Side-chain swaps in an antibody Fv directed at RcnR

The target was the transcriptional repressor RcnR from Enterobacteriaceae: MSHTIRDKQKLKARASKIQGQVVALKKMLDEPHECAAVLQQIAAIRGAVNGLMREVIKRSSDGTHRSPGG

The starting antibody Fv, with each chain numbered sequentially, was: VH: QVQLQQSGPRLVRPSQTLSLTCAISGDSVSSSSVYWSWIRQSPSRGLEWLGRTLAGESDINDYAVSVKSRITVNPDTSRNQFTLQLNSVTPEDTALYYCARAMVNYLTGGDTIDYWGQGTLVTVSS VL: QSALTQPASVSGSPGQSITISCTGTSSDGDFSDGVSWYQQHPDKAPKVLLYEVSKRPSGVSSRFSGSKSGNTASLTISGLQAEDQADYHCSSDALDEIGVFGGGTKLTVL

The predicted pose of the binder on its target:
């Protein structure tokens, strides 16, 4: 997997936002809630995870980008 | 009503550690789904986010790349406060420092600052 | 990290409407719906005006409105008043950045 330091920080930022979404979901489940709201939150988390996966694939599949040893 | 009250020194010598405290009333530092954050402001850099801790989760911290080797943000549940430590300061760290509460946007994972502390002007000079 | 570009200053007369822009420079083009705007009077802490592009917290006047088109968010202040003279900061909820602020815009009320 080929990543620069800058690219790694951007991927970690996406991961941190997913962490925040999961914590918010746990709070939502501890309080009175609508089933539709829980499902919307789960869909948002799934979308964020898919976005992170696409970014990892995109950066790894760049034929001109080789890891410089990191 | 949430209030954030800052305390800490106004003058710090180069190479020392800057330590600021933010006391919380009307909320708990362990309240879920909020970030407890530090931001600074200077004429040359404007508003600059420094770091945050996710409430109730001691291992979930995010720090700005520009300071991440020198910064620590710690919650203190027993005193209902959180702190900033910034090591090895230089005159470029001179700024108006704010603590803040940020609500997590559950759809995007981002945040919005809904309460700011009063600000602490910290001067770093010999 | 991506910078958000705001005009350095804007001006208007009482009763007019003005608009302050906030343009992202991110190469991924996902300028999300998480734009926030903060008002800052001299010697005061910032205060949230808008979040999620256009939502107003309780107590914020409906004279403040927000929109987003592509990579640009806009704050519009209608019925301009002397007390609106302040600095205005945008922030972005970009997918791959944390804590991104614009450079700020000084609004002068003539």
């Amino acid at each position: 997997m080929s990543h620069t330091i800058r690219d790694k920080q951007k991927l970690k930022a996406r991961a941190s936002k997913i962490q925040g979404q999961v914590v918010a979901l746990k709070k939502m489940l501890d309080e009175p809630h609508e089933c539709a709201a829980v499902l919307q939150q789960i869909a948002a988390i799934r979308g964020a995870v898919n976005g992170l996966m696409r970014e990892v694939i995109k950066r790894s599949s760049d034929g001109t980008h080789r890891s410089p040893g990191g | 009503q949430v209030q954030l009250q800052q305390s800490g020194p106004r003058l710090v010598r180069p190479s020392q550690t800057l330590s600021l405290t933010c006391a919380i009333s009307g909320d708990s530092v362990s309240s879920s789904s909020v970030y407890w954050s530090w931001i600074r402001q200077s004429p040359s850099r404007g508003l600059e986010w420094l770091g945050r801790t996710l409430a109730g989760e001691s291992d979930i911290n995010d720090y700005a790349v520009s300071v991440k080797s020198r910064i620590t943000v710690n919650p203190d549940t027993s005193r209902n406060q959180f702190t900033l430590q910034l090591n090895s300061v230089t005159p470029e760290d001179t700024a108006l420092y704010y603590c803040a509460r940020a609500m997590v946007n559950y759809l995007t994972g981002g945040d919005t600052i809904d309460y700011w502390g009063q600000g602490t002007l910290v001067t770093v000079s010999s | 990290q991506s910078a958000l570009t705001q005009p350095a200053s804007v001006s208007g007369s009482p009763g007019q409407s003005i608009t302050i822009s906030c343009t992202g420079t991110s190469s991924d083009g996902d300028f999300s719906d998480g734009v926030s705007w903060y008002q800052q009077h001299p010697d005061k802490a910032p205060k949230v005006l808008l979040y999620e592009v256009s939502k107003r917290p309780s107590g914020v006047s409906s004279r403040f409105s927000g929109s987003k088109s592509g990579n640009t968010a806009s704050l519009t202040i209608s019925g301009l008043q002397a007390e609106d003279q302040a600095d205005y900061h945008c922030s972005s909820d970009a997918l791959d950045e944390i804590g991104v602020f614009g450079g700020g815009t000084k609004l002068t009320v003539l």

All structures and binding effects described here were predicted by computation, and none was measured.

The first round made the heavy-chain swap Y106F in CDR-H3, and predicted binding was weaker. Tyr106 had rested against target Ala24, Met28 and Gln41, with its backbone hydrogen-bonded to Gln21 and Gln41. The variant could not be placed reliably on the target. Phenylalanine lacks only the hydroxyl of tyrosine, so a polar tip may have been useful here.

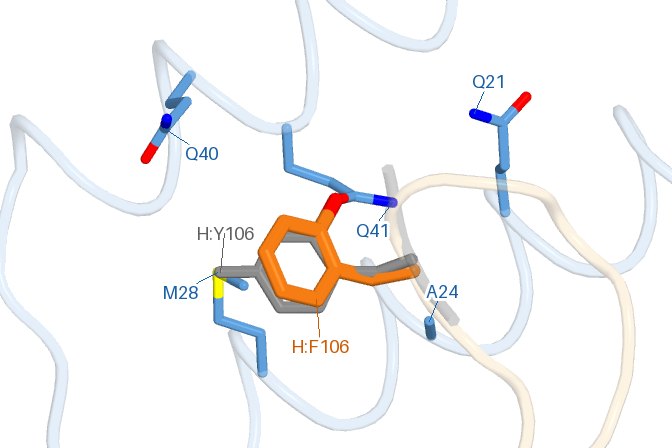
Heavy-chain Y106F is shown with the old side chain in gray, the new one in orange, and target Gln21, Ala24, Met28, Gln40 and Gln41 in blue. Throughout, dashed lines are the polar contacts of just the one model drawn; only those that persist from model to model count as bonds in the text.

Light-chain L95E, in CDR-L3, left predicted binding about the same and was not kept. Leu95 had lain against target Arg14, whereas Glu95, in a shifted pose, formed a salt bridge with target Lys10. Heavy-chain Tyr35 and Arg52 gained hydrogen bonds, but light-chain Asp96 lost its own bridge to Lys10. One acidic partner may simply have replaced another.

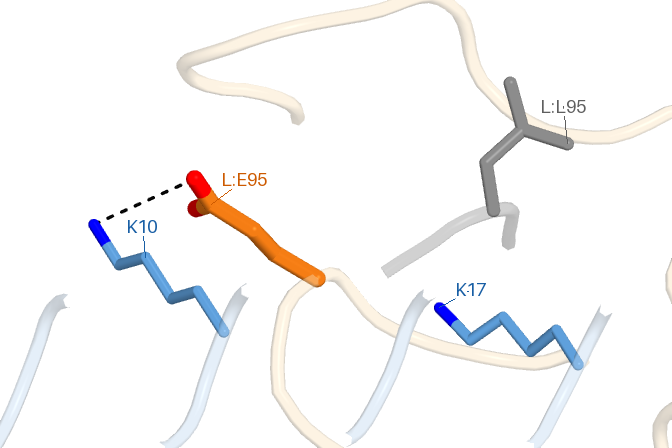
Light-chain L95E appears near target Lys10 and Lys17, with the old binder laid onto the new pose.

With heavy-chain G109N, in CDR-H3, predicted binding was far weaker. Gly109 had only grazed target Lys17 and Gln21, and no dependable model of the new complex emerged. Glycine fits tight spaces and allows unusual backbone angles, either of which the loop may have needed.

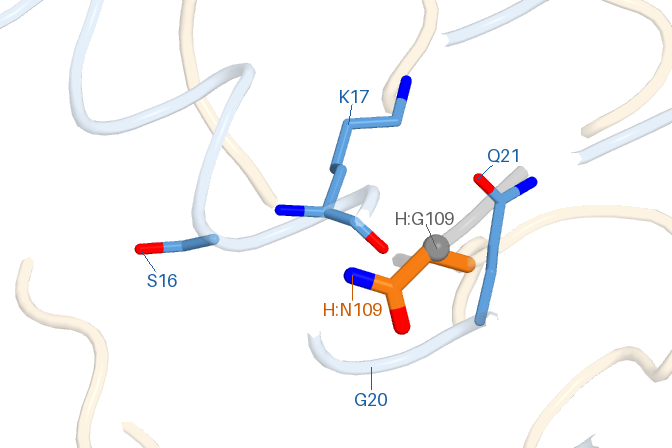
Heavy-chain G109N is drawn with target Ser16, Lys17, Gly20 and Gln21.

The next round tried heavy-chain S33W in CDR-H1, which was inferior by the score. The small Ser33 had sat against target Ala24, on a helix. The variant's position was uncertain, but a bulky indole ring plausibly needed more room than this surface offered.

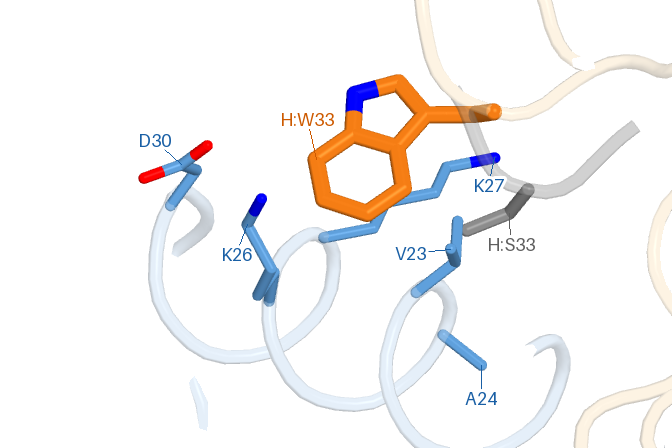
Heavy-chain S33W is shown beside target Val23, Ala24, Lys26, Lys27 and Asp30.

Predicted binding was weaker after heavy-chain L54H in CDR-H2. Leu54 had made a hydrophobic contact with target Val23. A flat, polar histidine would be a less natural partner for valine, although the variant gave no trustworthy pose in which to check this.

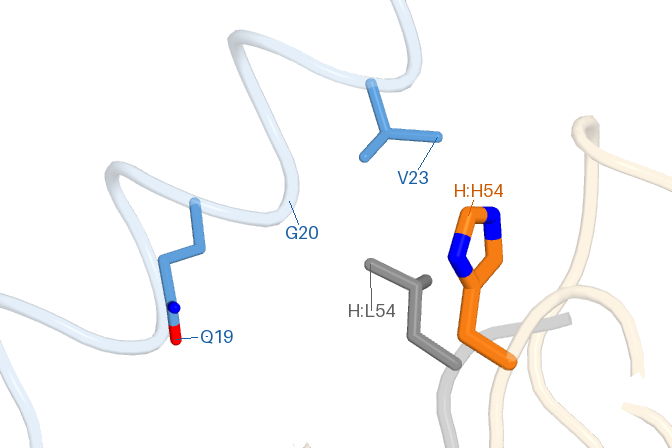
Heavy-chain L54H, laid onto the earlier design's pose, appears with target Gln19, Gly20 and Val23.

Heavy-chain G109A + light-chain L95G was inferior by the score. Gly109 had lightly touched target Lys17 and Gln21, and Leu95 had leaned on target Arg14; the new contacts could not be established. The result agreed with a need for glycine at heavy-chain position 109, but removing the leucine side chain could also have contributed.

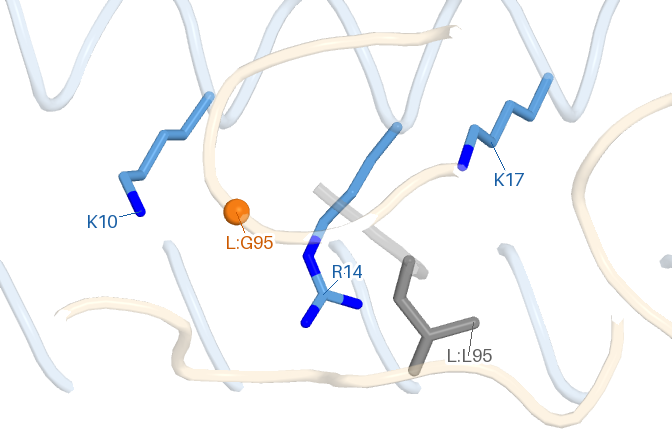
Light-chain L95G, laid onto the earlier design's pose, appears with target Lys10, Arg14 and Lys17.

Heavy-chain G110Y, in CDR-H3, made predicted binding far weaker. Gly110 had made only glancing contact with target Lys17, and the variant had no well-defined placement. As with its neighbor, this glycine probably mattered for the shape or close fit of the loop, which a large aromatic ring could disturb.

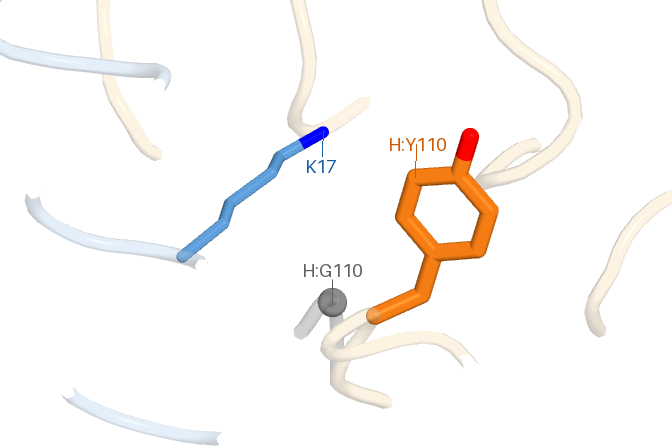
Heavy-chain G110Y is drawn with target Lys17.

The heavy-chain swap Y35A, in CDR-H1, was far inferior by the score. Tyr35 had merely brushed target Ser16 and Gly20, and the alanine variant could not be modelled with confidence, so the contacts did not explain a loss this large. The ring may have filled space or supported the surrounding loops.

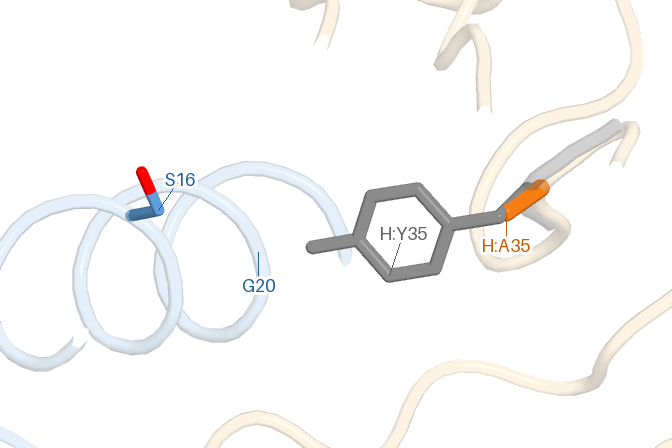
Heavy-chain Y35A, laid onto the earlier design's pose, is shown with target Ser16 and Gly20.

Light-chain E97R reversed a charge in CDR-L3, and predicted binding became weaker. Glu97 had formed a salt bridge with target Lys10 and a backbone hydrogen bond to target Lys17. The new arrangement was unresolved, but arginine could not keep that bridge and would probably be repelled by the lysines.

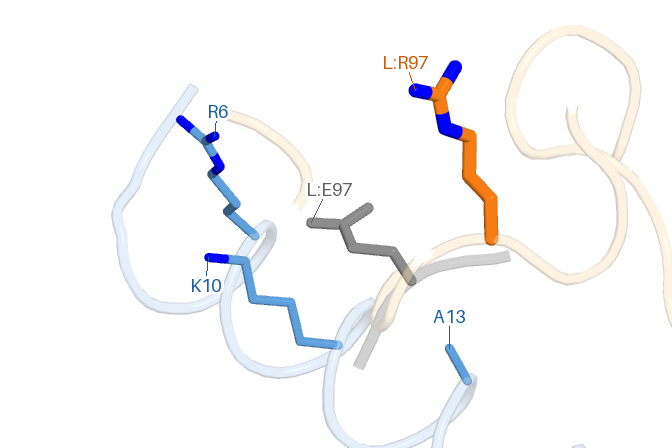
Light-chain E97R appears alongside target Arg6, Lys10 and Ala13.

Heavy-chain T108H, in CDR-H3, was about level by the score, so the starting Fv remained the best design so far. Threonine and histidine both just skimmed target Lys17 and Gln21. Elsewhere, heavy-chain Tyr63 gained a backbone hydrogen bond to target Gln9, while the losses included that of heavy-chain Tyr106 to target Gln21. The side chain at position 108 seemed to contribute little.

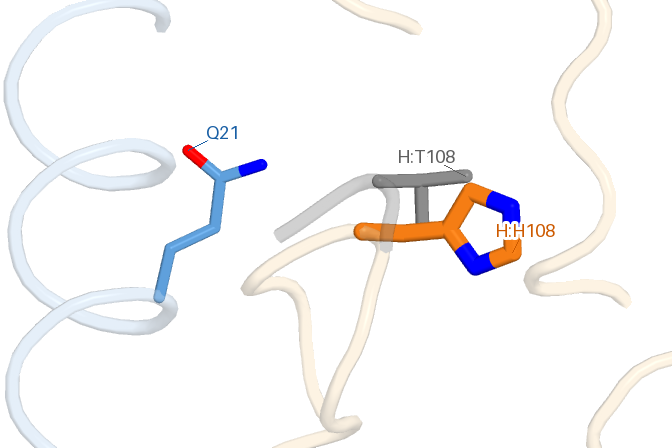
Heavy-chain T108H is shown with target Gln21.

The next round combined heavy-chain Y106K + light-chain L95E. Predicted binding was stronger, and the variant became the best design so far. Lys106 kept the backbone hydrogen bond to target Gln41 but, in this model, lost the tyrosine's other contacts. Glu95 again traded leucine's contact with target Arg14 for a salt bridge to Lys10, replacing that of light-chain Asp96. Heavy-chain Tyr35 gained a hydrogen bond to target Gln19, and heavy-chain Arg52 one to the backbone of target Ser16.

Because L95E alone had been neutral, the gain appeared to require Lys106, by itself or together with Glu95. The contacts did not show why. Lysine, like tyrosine and unlike phenylalanine, carries a polar tip on a hydrocarbon body, which may suit a patch mixing glutamines with nonpolar residues.

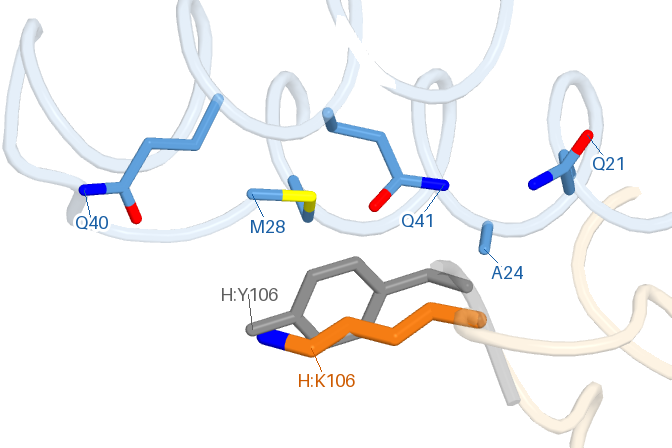
Heavy-chain Y106K is drawn among target Gln21, Ala24, Met28, Gln40 and Gln41.

On this new background, heavy-chain V104N + light-chain D93Y gave weaker predicted binding. Val104 in CDR-H3 had covered target Gly20, Val23 and Ala24, and Asp93 in CDR-L3 had formed a salt bridge with target Lys17. No reliable pose was obtained. A polar amide on a nonpolar patch, the loss of a charge pair, or both could have been responsible.

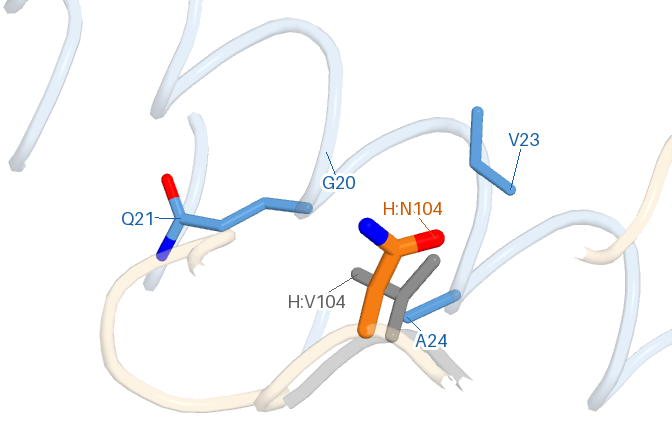
Heavy-chain V104N appears with target Gly20, Gln21, Val23 and Ala24.

Predicted binding hardly changed with heavy-chain I60N in CDR-H2, and the swap was not carried forward. Ile60 had pressed against target Gln19, which asparagine scarcely reached. The hydrogen bonds from heavy-chain Tyr35 and Arg52 also disappeared, suggesting that neither they nor the isoleucine contact was decisive.

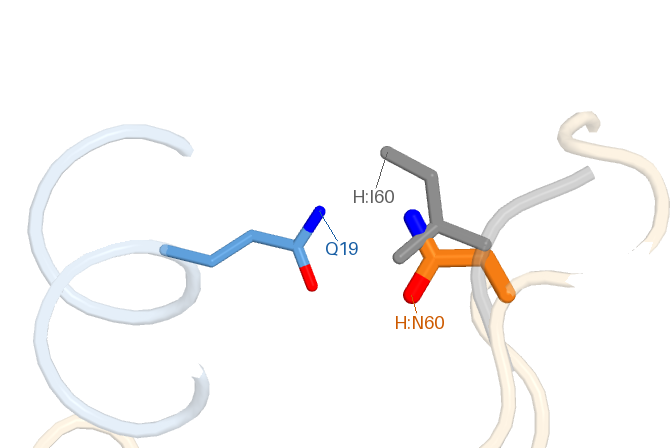
Heavy-chain I60N is shown beside target Gln19.

Heavy-chain Y35H was inferior by the score. Tyr35 had hydrogen-bonded to target Gln19, whereas the shorter histidine held no consistent contact, and heavy-chain Val104 lost touch with target Ala24. The same hydrogen bond had vanished at little cost in the previous round. Together with the alanine result, this suggested that the size and reach of tyrosine mattered more than that bond alone.

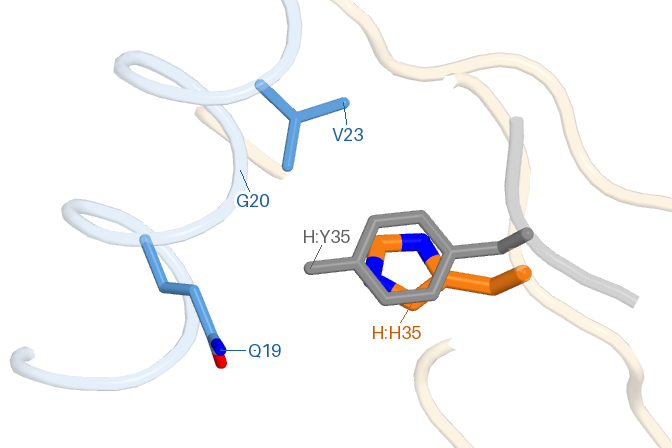
Heavy-chain Y35H is drawn with target Gln19, Gly20 and Val23.

After light-chain I98Q, in CDR-L3, predicted binding was weaker. Ile98 had nestled against target Ser16 in the best design so far, and the variant's contacts remained uncertain. A branched hydrophobic side chain may have fitted the helix better than a flexible, polar one.

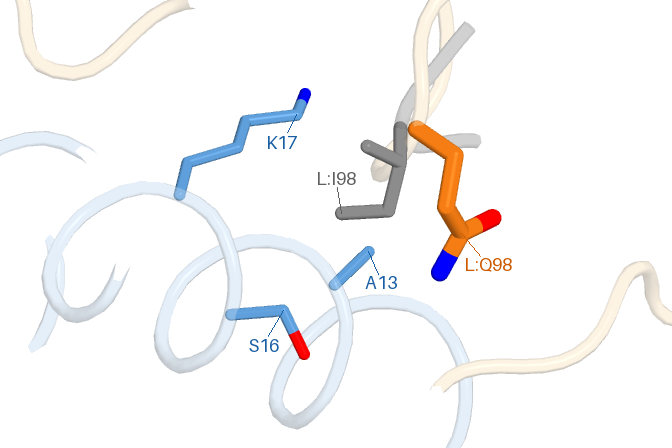
Light-chain I98Q, laid onto the earlier design's pose, appears with target Ala13, Ser16 and Lys17.

Heavy-chain S33T was superior by the score and joined the best design so far. Ser33 by then lay against target Lys27, while Thr33 reached both Lys26 and Lys27. The adjacent heavy-chain Ser32 also gained a hydrogen bond to Lys26. An extra methyl group probably improved the fit against the hydrocarbon stems of the lysines, where tryptophan had apparently been too large.

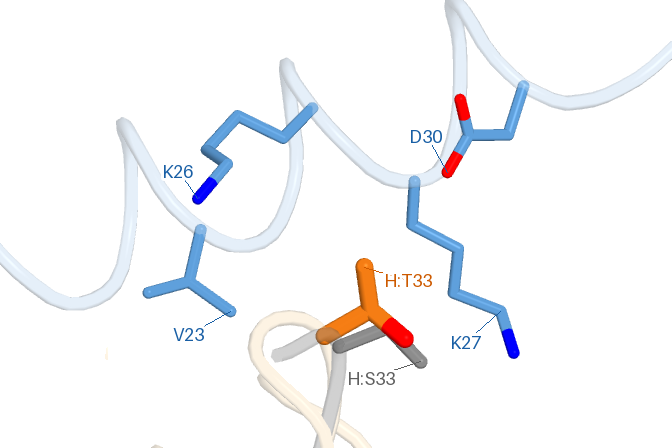
Heavy-chain S33T is shown with target Val23, Lys26, Lys27 and Asp30.

With heavy-chain V104P, predicted binding was stronger, and the swap was kept. Proline retained valine's contacts with target Val23 and Ala24 and gave up the one with Gly20, while heavy-chain Met103 came to rest on target Lys27. The proline ring is nonpolar and restricts the backbone, so it may have held CDR-H3 in a favorable shape while still covering the patch.

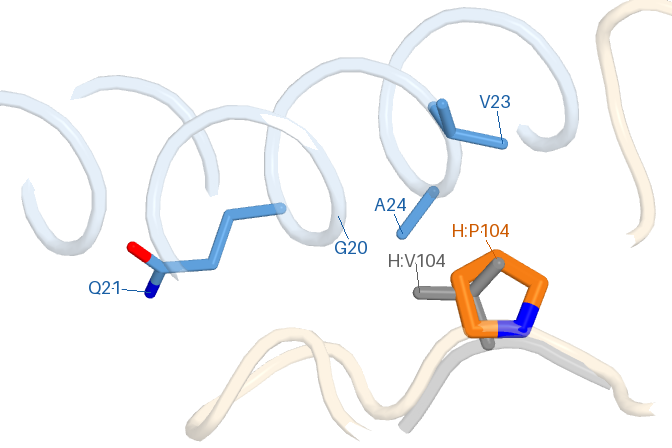
Heavy-chain V104P appears beside target Gly20, Gln21, Val23 and Ala24.

Light-chain D93A + A94W, in CDR-L3, was inferior by the score and was not retained. Asp93 had held target Lys17 by a salt bridge, and Ala94 by a backbone hydrogen bond, but their replacements made only marginal contact. Light-chain Glu95 acquired a backbone hydrogen bond to Lys17 and lost its bridge to target Lys10. Poorer charge pairing was a likely cause, though the effects of the two swaps could not be separated.

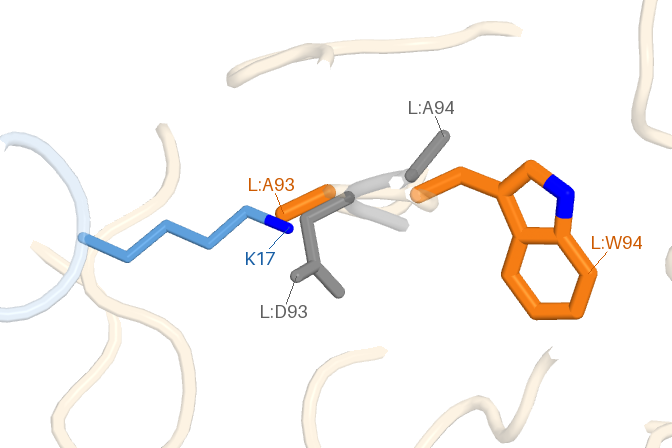
Light-chain D93A + A94W is drawn with target Lys17.

The best design overall carried heavy-chain S33T + V104P + Y106K and light-chain L95E. Its predicted binding was far stronger than that of the starting Fv, and its interface was modelled with confidence.

Its sequence was: VH: QVQLQQSGPRLVRPSQTLSLTCAISGDSVSSSTVYWSWIRQSPSRGLEWLGRTLAGESDINDYAVSVKSRITVNPDTSRNQFTLQLNSVTPEDTALYYCARAMPNKLTGGDTIDYWGQGTLVTVSS VL: QSALTQPASVSGSPGQSITISCTGTSSDGDFSDGVSWYQQHPDKAPKVLLYEVSKRPSGVSSRFSGSKSGNTASLTISGLQAEDQADYHCSSDAEDEIGVFGGGTKLTVL

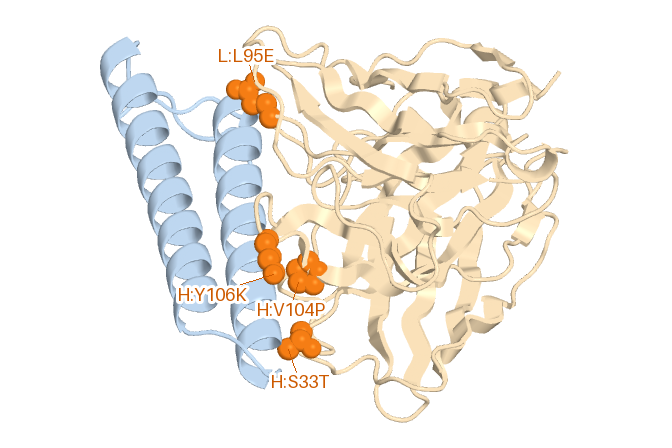
The whole final complex is shown with the target in pale blue, the binder in pale orange, and the side chains that differ from the start as orange spheres.

Against the basic part of the RcnR surface, the predictions favored an acidic CDR-L3. In the final model, light-chain Asp93 paired with target Lys17, which also hydrogen-bonded to the backbone of light-chain Ala94, and light-chain Glu95 paired with target Lys10 and Arg59. Variants that lost the acid at light-chain position 93 or 97 fared worse, although position 93 was never changed alone. At light-chain position 98, against target Ser16, hydrophobic isoleucine was preferred to glutamine.

Along the helical surface from target Gln19 to Met28, the predictions favored closely fitting heavy-chain side chains: a small, branched threonine at 33, a full-sized tyrosine at 35, and nonpolar leucine at 54 and proline at 104 around target Val23. Heavy-chain position 106 did best with a long, polar-tipped lysine, tested only alongside light-chain Glu95. In the final model it lay against target Ala24, Met28 and Gln41, with backbone hydrogen bonds to Gln21 and Gln41.

Heavy-chain positions 60 and 108 tolerated the swaps tried. In the same chain, the predictions argued against great bulk at 33, a smaller residue at 35, histidine at 54, phenylalanine at 106, and replacing Gly109 or Gly110, even though those glycines hardly touched the target.